The binder, a 90-residue helical minibinder, covers a surface formed by helices and the C-terminal loop of a sigma-70 family RNA polymerase sigma factor from Streptobacillus moniliformis. The target sequence may represent just one domain of that protein. Everything said here about structures and binding comes from computational prediction, with nothing measured.

Target: MINKQDIISNNIETLLYNYNDYKTKIKSLEKRIENLKNGQEIISINFDNEVNVQGTHIFKSDIDKRMDLINNYTKQISKYEQIIDIIDLNLNDLEKDRYFKIIPLKYFEKKTLENIASILEIDVSTVKRNKKRLINKLKNEILPLFL

Starting binder: GSSSSSLSLSEILSFMMEAQIAYLQFEDEFDEEASDEFREAMNDLLKLLKKFLASKDEEEREKLMEEIREARKKLKEAFKKAVKSKKKKQ

Computed backbone of the complex, before any changes:
Amino acid sequence: MINKQDIISNNIETLLYNYNDYKTKIKSLEKRIENLKNGQEIISINFDNEVNVQGTHIFKSDIDKRMDLINNYTKQISKYEQIIDIIDLNLNDLEKDRYFKIIPLKYFEKKTLENIASILEIDVSTVKRNKKRLINKLKNEILPLFL
Amino acid sequence: GSSSSSLSLSEILSFMMEAQIAYLQFEDEFDEEASDEFREAMNDLLKLLKKFLASKDEEEREKLMEEIREARKKLKEAFKKAVKSKKKKQ
């Protein structure tokens, strides 16, 4: 039976492994927003003096679609920025730990535990033990979030 | 006051990590309003934490930590509401 602590540990590691992917997603979405604002996407709007009582409605509907996309992408950016901020704050809280560097080496640079051991000039068993200890510090063992 | 109301900074940060993980796991099943409320509660907490970490005034830091603890409670309640929106939809 898989216990809650193992599931939480796996999910934390996945979040850390995806840290740089979240940054890449933000840049992609920012580019899409820029393209929408600059009018580089083709929208079926006639700009040659199309003025009528309902022309404003049709033109507003296309503008509404563009604004809906911009709003959606902005919400996605905000979500990824929140994830990054939460990770950054938690890692900043751990920075004083003697073995802190295991975290960026393992999850951001994706080095093997043996490579990390060589870099830090310690035994692989020490890397494994302290990696687990550091991940456990990211868990909220006192405050169950979900019932 | 119970002692659980005197959460440390580290406990609040780890709570936010777990809340974010849970949100990502289930976000596609939450309705849009519940998702927006959760993310707003998280933003409010993040803003307070950044003010706390930037402050050098001990009295201000103590007041901010009280606000942070309340914002954490609101974040937990927002998530509980989001979970209920998923079950109610089915």
């Amino acid at each position: 039976m898989i216990n809650k602590q193992d599931i939480i540990s796996n999910n934390i590691e996945t979040l850390l492994y995806n840290y740089n992917d979240y940054k890449t997603k933000i840049k992609s979405l920012e580019k899409r927003i820029e393209n929408l604002k600059n009018g580089q996407e083709i929208i079926s709007i006639n700009f040659d003096n199309e003025v009528n009582v309902q022309g404003t409605h049709i033109f507003k509907s296309d503008i509404d679609k563009r604004m809906d996309l911009i709003n959606n992408y902005t919400k996605q950016i905000s979500k990824y920025e929140q994830i990054i901020d939460i990770i950054d704050l938690n890692l900043n809280d751990l920075e004083k730990d003697r073995y802190f560097k295991i975290i960026p080496l393992k999850y951001f640079e994706k080095k093997t535990l043996e490579n990390i051991a060589s870099i830090l000039e310690i035994d692989v068993s020490t890397v494994k033990r302290n990696k687990k200890r550091l991940i456990n510090k990211l868990k909220n063992e006192i405050l169950p979030l979900f019932l | 006051g119970s002692s659980s109301s005197s959460l440390s900074l580290s406990e609040i940060l780890s709570f936010m990590m777990e809340a974010q993980i849970a949100y990502l796991q289930f976000e596609d099943e939450f309705d849009e309003e519940a998702s927006d409320e959760f993310r707003e509660a998280m933003n409010d907490l993040l803003k307070l934490l950044k003010k706390f970490l930037a402050s050098k005034d001990e009295e201000e830091r103590e007041k901010l930590m009280e606000e942070i603890r309340e914002a954490r409670k609101k974040l937990k309640e927002a998530f509980k509401k989001a979970v209920k929106s998923k079950k109610k939809k089915q």

At the start, the binder's first and second helices lie along the target helix that carries Lys75 through Asp93. The first also reaches the target's Asn11, Ile12 and Leu15 and the loop around Asn140, while the third meets the target's Phe146. Each round makes one substitution in the working design, the best binder so far.

The opening round sets Glu18 to Leu against the starting binder, and predicted binding is far weaker. In the binder's first helix, Glu18 rests against the target's Lys139 and Asn140 and hydrogen bonds to the Asn140 backbone. Leucine cannot make that bond and only grazes the target. The binder's Glu11 and Ser14 also lose hydrogen bonds to this loop, although Ser14 finds another with Leu138. The loop's exposed polar groups probably need a polar partner.

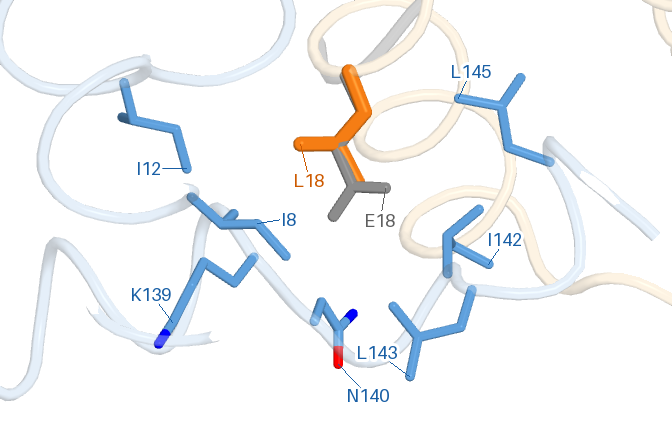
Glu18 to Leu near the target's Lys139, Asn140 and Ile142, with the old side chain in gray, the new one in orange and target residues in blue. These views use one predicted model apiece and draw its polar contacts as dashes; some don't hold up in repeat predictions, and the text doesn't count them.

Next, the Asn43 to Phe variant seems, by prediction, to bind less strongly than the working design. Both side chains, on the second helix, merely brush the target's Gln82, so the ring adds bulk without finding a surface to cover. Despite some new packing elsewhere, the binder's Met17 loses the target's Ile86, Ile21 loses Leu15, and Arg39 loses a backbone hydrogen bond with Gln82, which suggests a disturbed fit.

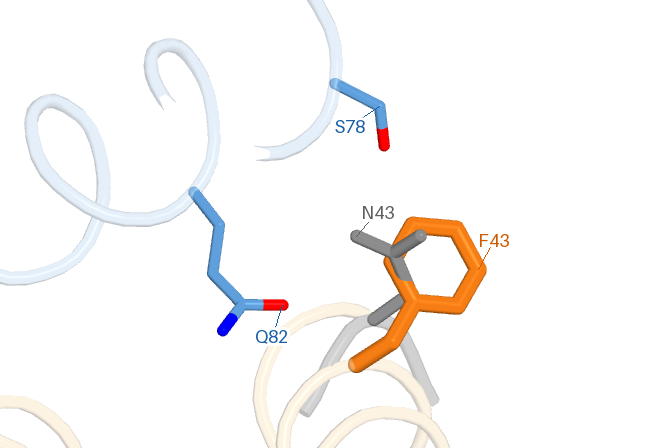
Asn43 to Phe beside the target's Ser78 and Gln82.

Relative to the working design, Leu13 to Gln makes the modelled interaction far weaker. Leu13, in the first helix, lies against the target's Leu89 and Asp93. Glutamine keeps the Leu89 contact and a backbone hydrogen bond with Asn90 but leaves Asp93. Nearby, the binder's Ser10 and Glu11 lose their hydrogen bonds to Asp93 and Asn140. A flexible amide may support this end of the helix poorly.

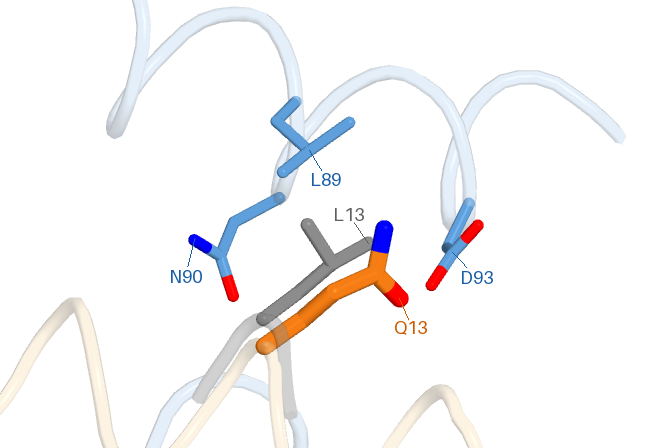
Leu13 to Gln with the target's Leu89, Asn90 and Asp93.

With Glu32 to Asp, the binder is expected to hold the target much as before. Glu32, on the second helix, forms a salt bridge with the target's Lys75, and the shorter aspartate makes no lasting contact. The bridge appears to be worth little, as is common for charge pairs at the edge of an interface. The working design keeps glutamate.

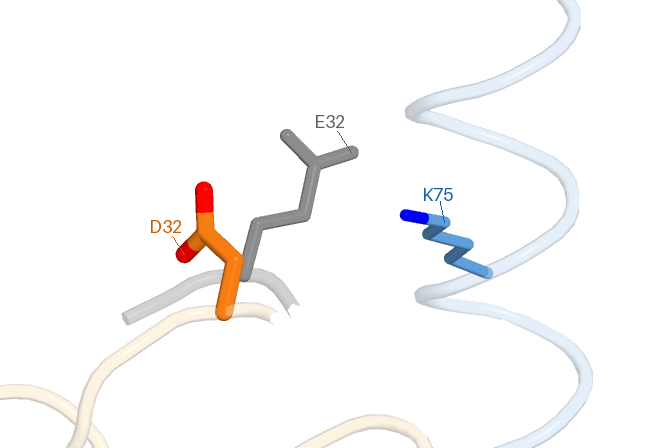
Glu32 to Asp and the target's Lys75.

Predicted affinity after Gln20 to Met stands above that of the working design. From the first helix, Gln20 lies against the target's Ile83 and Ile86. Methionine keeps both and adds Gln82. A nonpolar chain of similar length probably suits the isoleucines better than an amide, which gives up water there without gaining a hydrogen bond. The gain comes even though the binder's Ser14 and Phe15 lose some contact with the target loop. Met20 joins the working design.

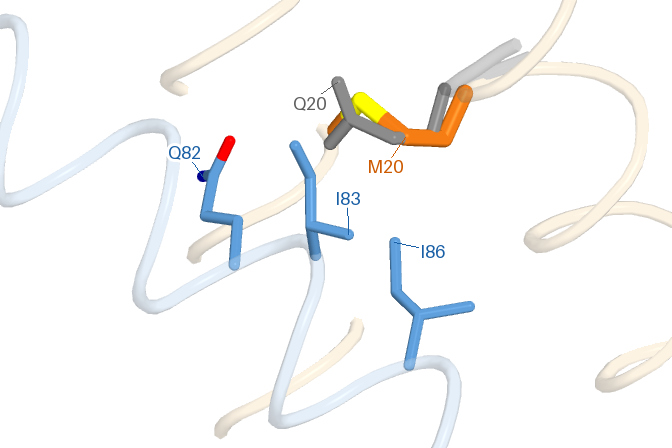
Gln20 to Met against the target's Gln82, Ile83 and Ile86.

The short version for Lys76 to Met: likely no change in computed binding. Lys76, on the binder's third helix, has no persistent partner at this stage, whereas methionine settles against the target's Phe146. Elsewhere, the binder's Phe15 regains Asn140 and its Asp36 loses a salt bridge with Lys75. These changes may cancel or may each matter little. Lysine stays.

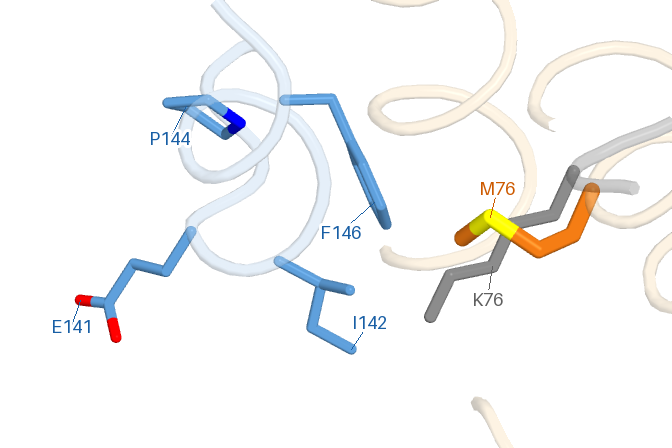
Lys76 to Met near the target's Ile142, Pro144 and Phe146.

Leu24 to Ala, compared with the working design, gives weaker predicted binding. Leu24 extends from the first helix to the target's Lys79 and Ile83, and alanine is too short to reach either. The binder's Arg39 also loses some of its hold on Gln82, and Ser14 loses a hydrogen bond to Asn140. Leucine likely earns its place by covering the isoleucine and the hydrocarbon stem of the lysine, and new packing on the target's Leu145 does not compensate.

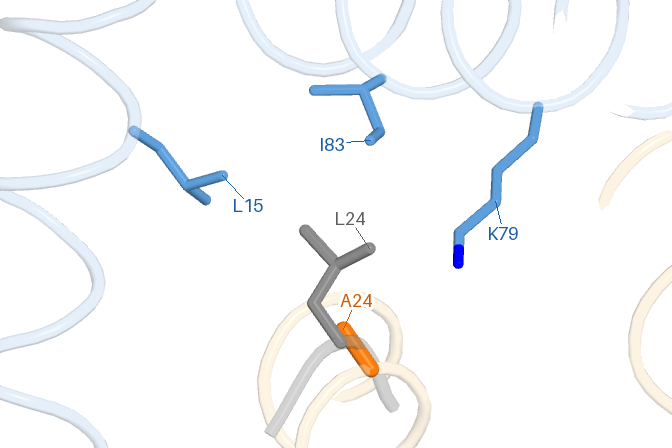
Leu24 to Ala with the target's Leu15, Lys79 and Ile83.

It seems from the prediction that the Leu53 to Ala variant binds about as strongly as the working design. Leu53, on the second helix, only skims the target's Leu89 and Asn92, and alanine drops those marginal contacts. The same truncation that is costly at position 24 is tolerated here, presumably because this leucine covers so little of the target. It is not carried forward.

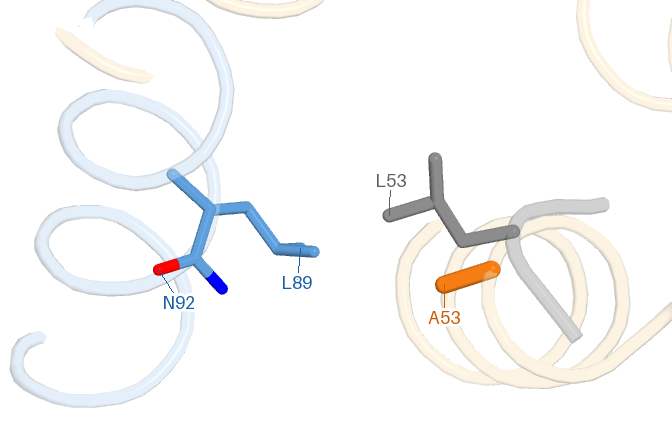
Leu53 to Ala near the target's Leu89 and Asn92.

Against the working design, Leu9 to Arg weakens the predicted interaction. Leu9, early in the first helix, hardly meets the target's Asp93, while arginine forms a salt bridge with it. However, the binder's Ser10 loses its hydrogen bond to that aspartate, and Leu49 comes away from the target's Leu89. The new charge pair may simply displace an existing interaction while loosening the packing next to it.

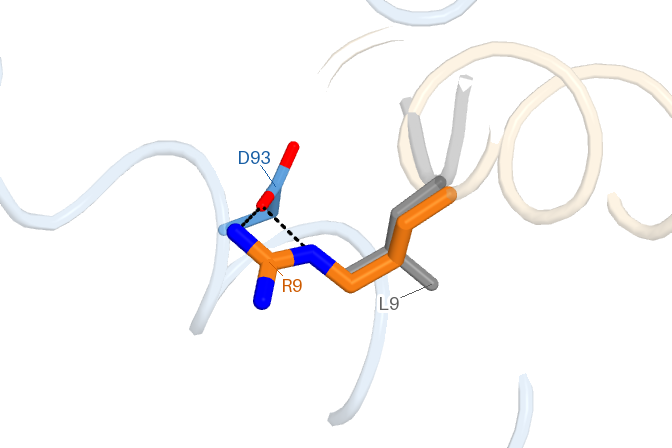
Leu9 to Arg and the target's Asp93.

With Arg39 to Trp, the model suggests that the binder may well bind less avidly. Arg39, on the second helix, lies along the target's Lys79 and Gln82 and hydrogen bonds to Ser78 and Gln82. Tryptophan keeps the packing and extends it to Ile83, but those hydrogen bonds disappear. Although the binder's Asn43 now engages Gln82, this polar patch appears to prefer arginine's long reach and hydrogen bond donors to a broad ring.

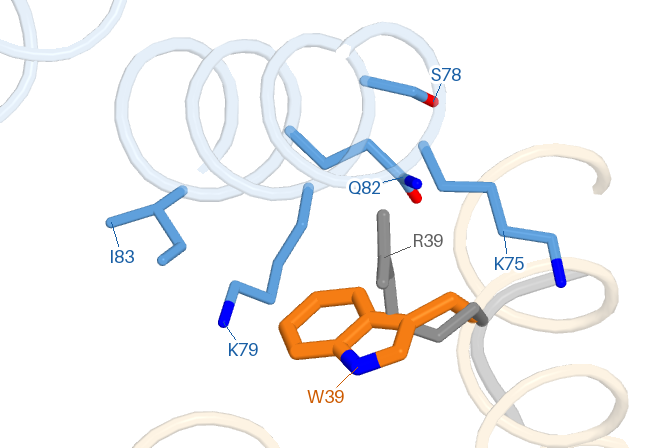
Arg39 to Trp among the target's Ser78, Lys79, Gln82 and Ile83.

Computed affinity after Leu13 to His is level with that of the working design. Histidine gives up packing on the target's Asn90 but keeps the backbone hydrogen bond there, and it still covers Leu89 and Asp93. It also hydrogen bonds to Asp93, while the binder's Ser10 stops doing so. Polarity alone therefore does not explain the glutamine result, and staying packed against both Leu89 and Asp93 may be what counts. Leucine is retained.

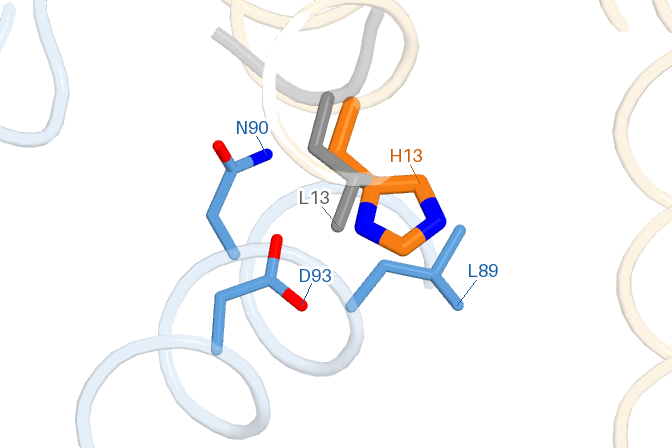
Leu13 to His with the target's Leu89, Asn90 and Asp93.

For Ser14 to Arg, the prediction in brief is likely better binding. Ser14, in the first helix, contacts the target's Asn90, Leu138 and Asn140. Arginine reaches further, forming a salt bridge with Asp93 and hydrogen bonds with Asn90 and the Lys137 backbone, while lying along Lys137 through Asn140. It thus engages the target's helix and loop together, which plausibly outweighs lost contacts such as the bond from the binder's Glu18 to the Asn140 backbone. Unlike arginine at position 9, it reaches Asp93 without displacing Ser10. The working design now carries Arg14 and Met20.

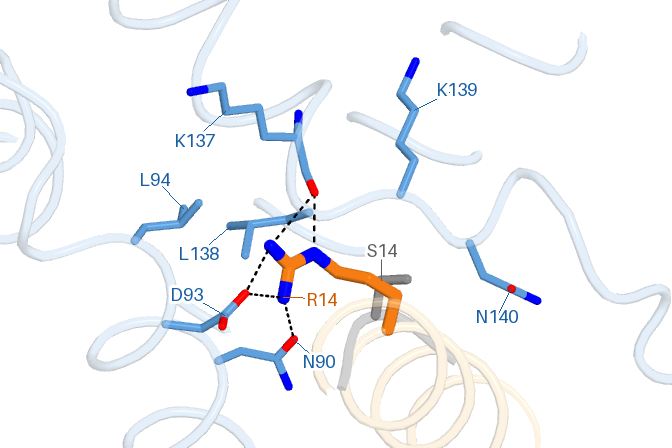
Ser14 to Arg among the target's Asn90, Asp93 and Lys137 through Asn140.

Leu24 to His versus the working design comes out weaker in the prediction. Histidine touches the same target residues as leucine, Lys79 and Ile83, so its own contacts do not explain the drop. Elsewhere, the binder's Met17 loses Leu15 and Arg39 loses backbone hydrogen bonds with Lys75 and Gln82. Taken with alanine, this suggests that the site needs both size and nonpolar character.

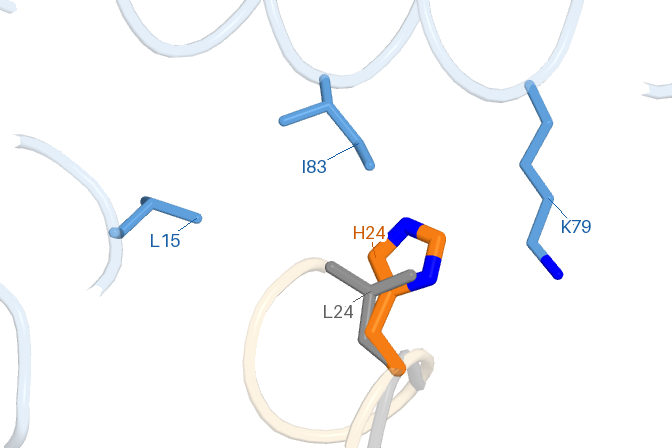
Leu24 to His with the target's Leu15, Lys79 and Ile83.

The Lys80 to Ile variant appears in the model to bind about as strongly as the working design. Lys80, on the third helix, makes only glancing contact with the target's Leu145, Phe146 and Leu147. These are nonpolar, but the shorter isoleucine does not settle against them, so its hydrophobicity seems to go unused. Lysine remains.

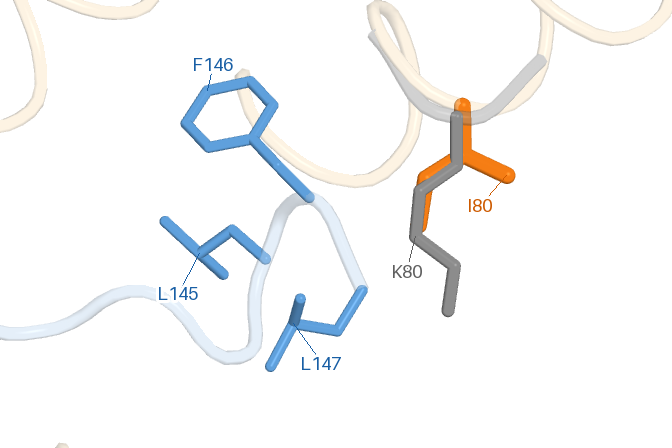
Lys80 to Ile near the target's Leu145, Phe146 and Leu147.

Relative to the working design, Leu13 to Tyr leaves the predicted interaction neither stronger nor weaker. Like histidine, tyrosine lies against the target's Leu89 and Asp93 and keeps the backbone hydrogen bond with Asn90, though it no longer packs there. The binder's Leu49 loses Leu89 and Val83 loses Phe146, while Met16 regains Ile86. A ring appears acceptable here but offers no advantage, and leucine stays.

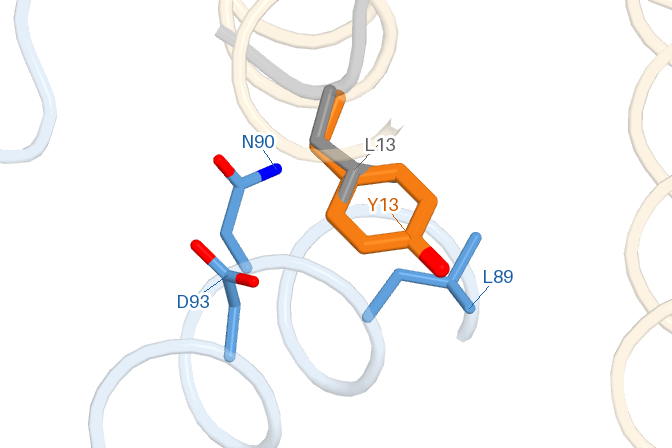
Leu13 to Tyr with the target's Leu89, Asn90 and Asp93.

With Phe79 to Tyr, the binder is predicted to grip the target about as before. Either ring, on the third helix, rests against the target's Leu145 and Phe146. The added hydroxyl finds no partner on the target, so the ring probably does the work. The working design keeps phenylalanine.

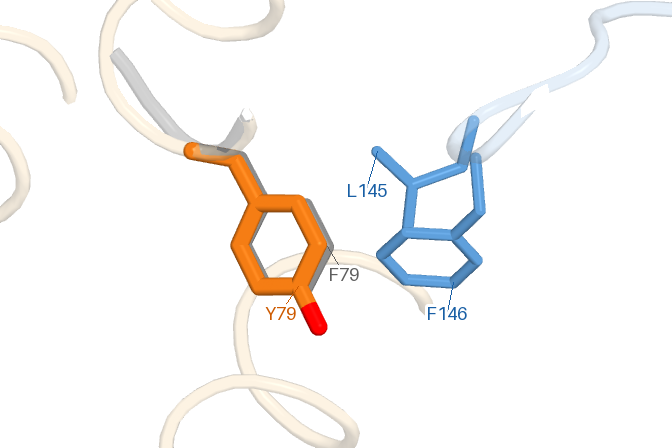
Phe79 to Tyr against the target's Leu145 and Phe146.

Expected affinity after Ile21 to Met stands level with that of the working design. Both side chains reach from the first helix to the target's Asn11, Ile12 and Leu15, and the only other change is that the binder's Val83 leaves Phe146. This largely nonpolar patch seems to accept a branched or a straight chain. Isoleucine is kept.

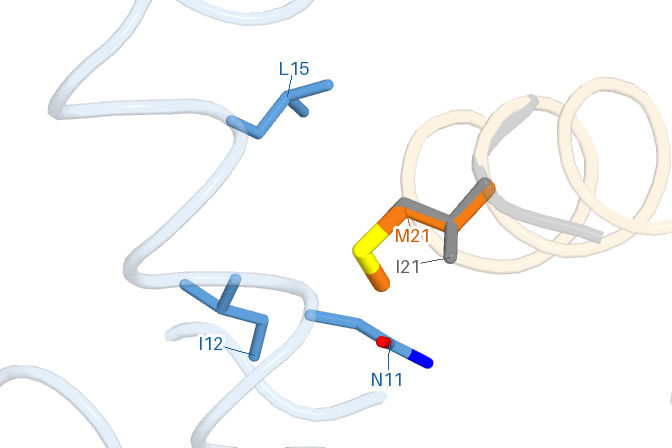
Ile21 to Met against the target's Asn11, Ile12 and Leu15.

The best design overall carries Gln20 to Met and Ser14 to Arg. It is predicted to bind far better than the starting binder, and its interface is modelled with confidence.

Final binder: GSSSSSLSLSEILRFMMEAMIAYLQFEDEFDEEASDEFREAMNDLLKLLKKFLASKDEEEREKLMEEIREARKKLKEAFKKAVKSKKKKQ

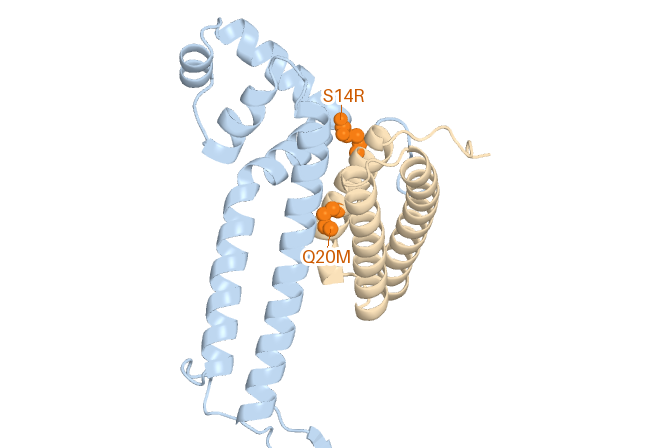
The final complex, with the target in pale blue, the binder in pale orange and the side chains that differ from the start as orange spheres.

The predictions favor a binder whose first helix puts nonpolar side chains on the target's nonpolar patches. That means methionine at binder position 20 over Ile83 and Ile86, leucine at 24 over Lys79 and Ile83, and isoleucine or methionine at 21 against Ile12 and Leu15. Position 13 does best with a side chain that covers Leu89 and Asp93, as leucine, histidine and tyrosine do. The binder's Met17, Met42, Leu46 and Leu49 extend this packing but are untested, and either ring tried at 79 serves against Leu145 and Phe146.

Around that packing, the predictions favor long polar side chains: arginine at 14 between the target's Asp93 and its loop, glutamate at 18 beside Asn140, and arginine at 39 against Ser78 and Gln82. They argue against trading hydrogen bonds for nonpolar bulk at 18 or 39, against alanine or histidine at 24, and against glutamine at 13, phenylalanine at 43 or arginine at 9. The substitutions tried at the outlying positions 32, 53, 76 and 80 make little predicted difference, so an added contact or salt bridge is best judged by where it sits and what it displaces.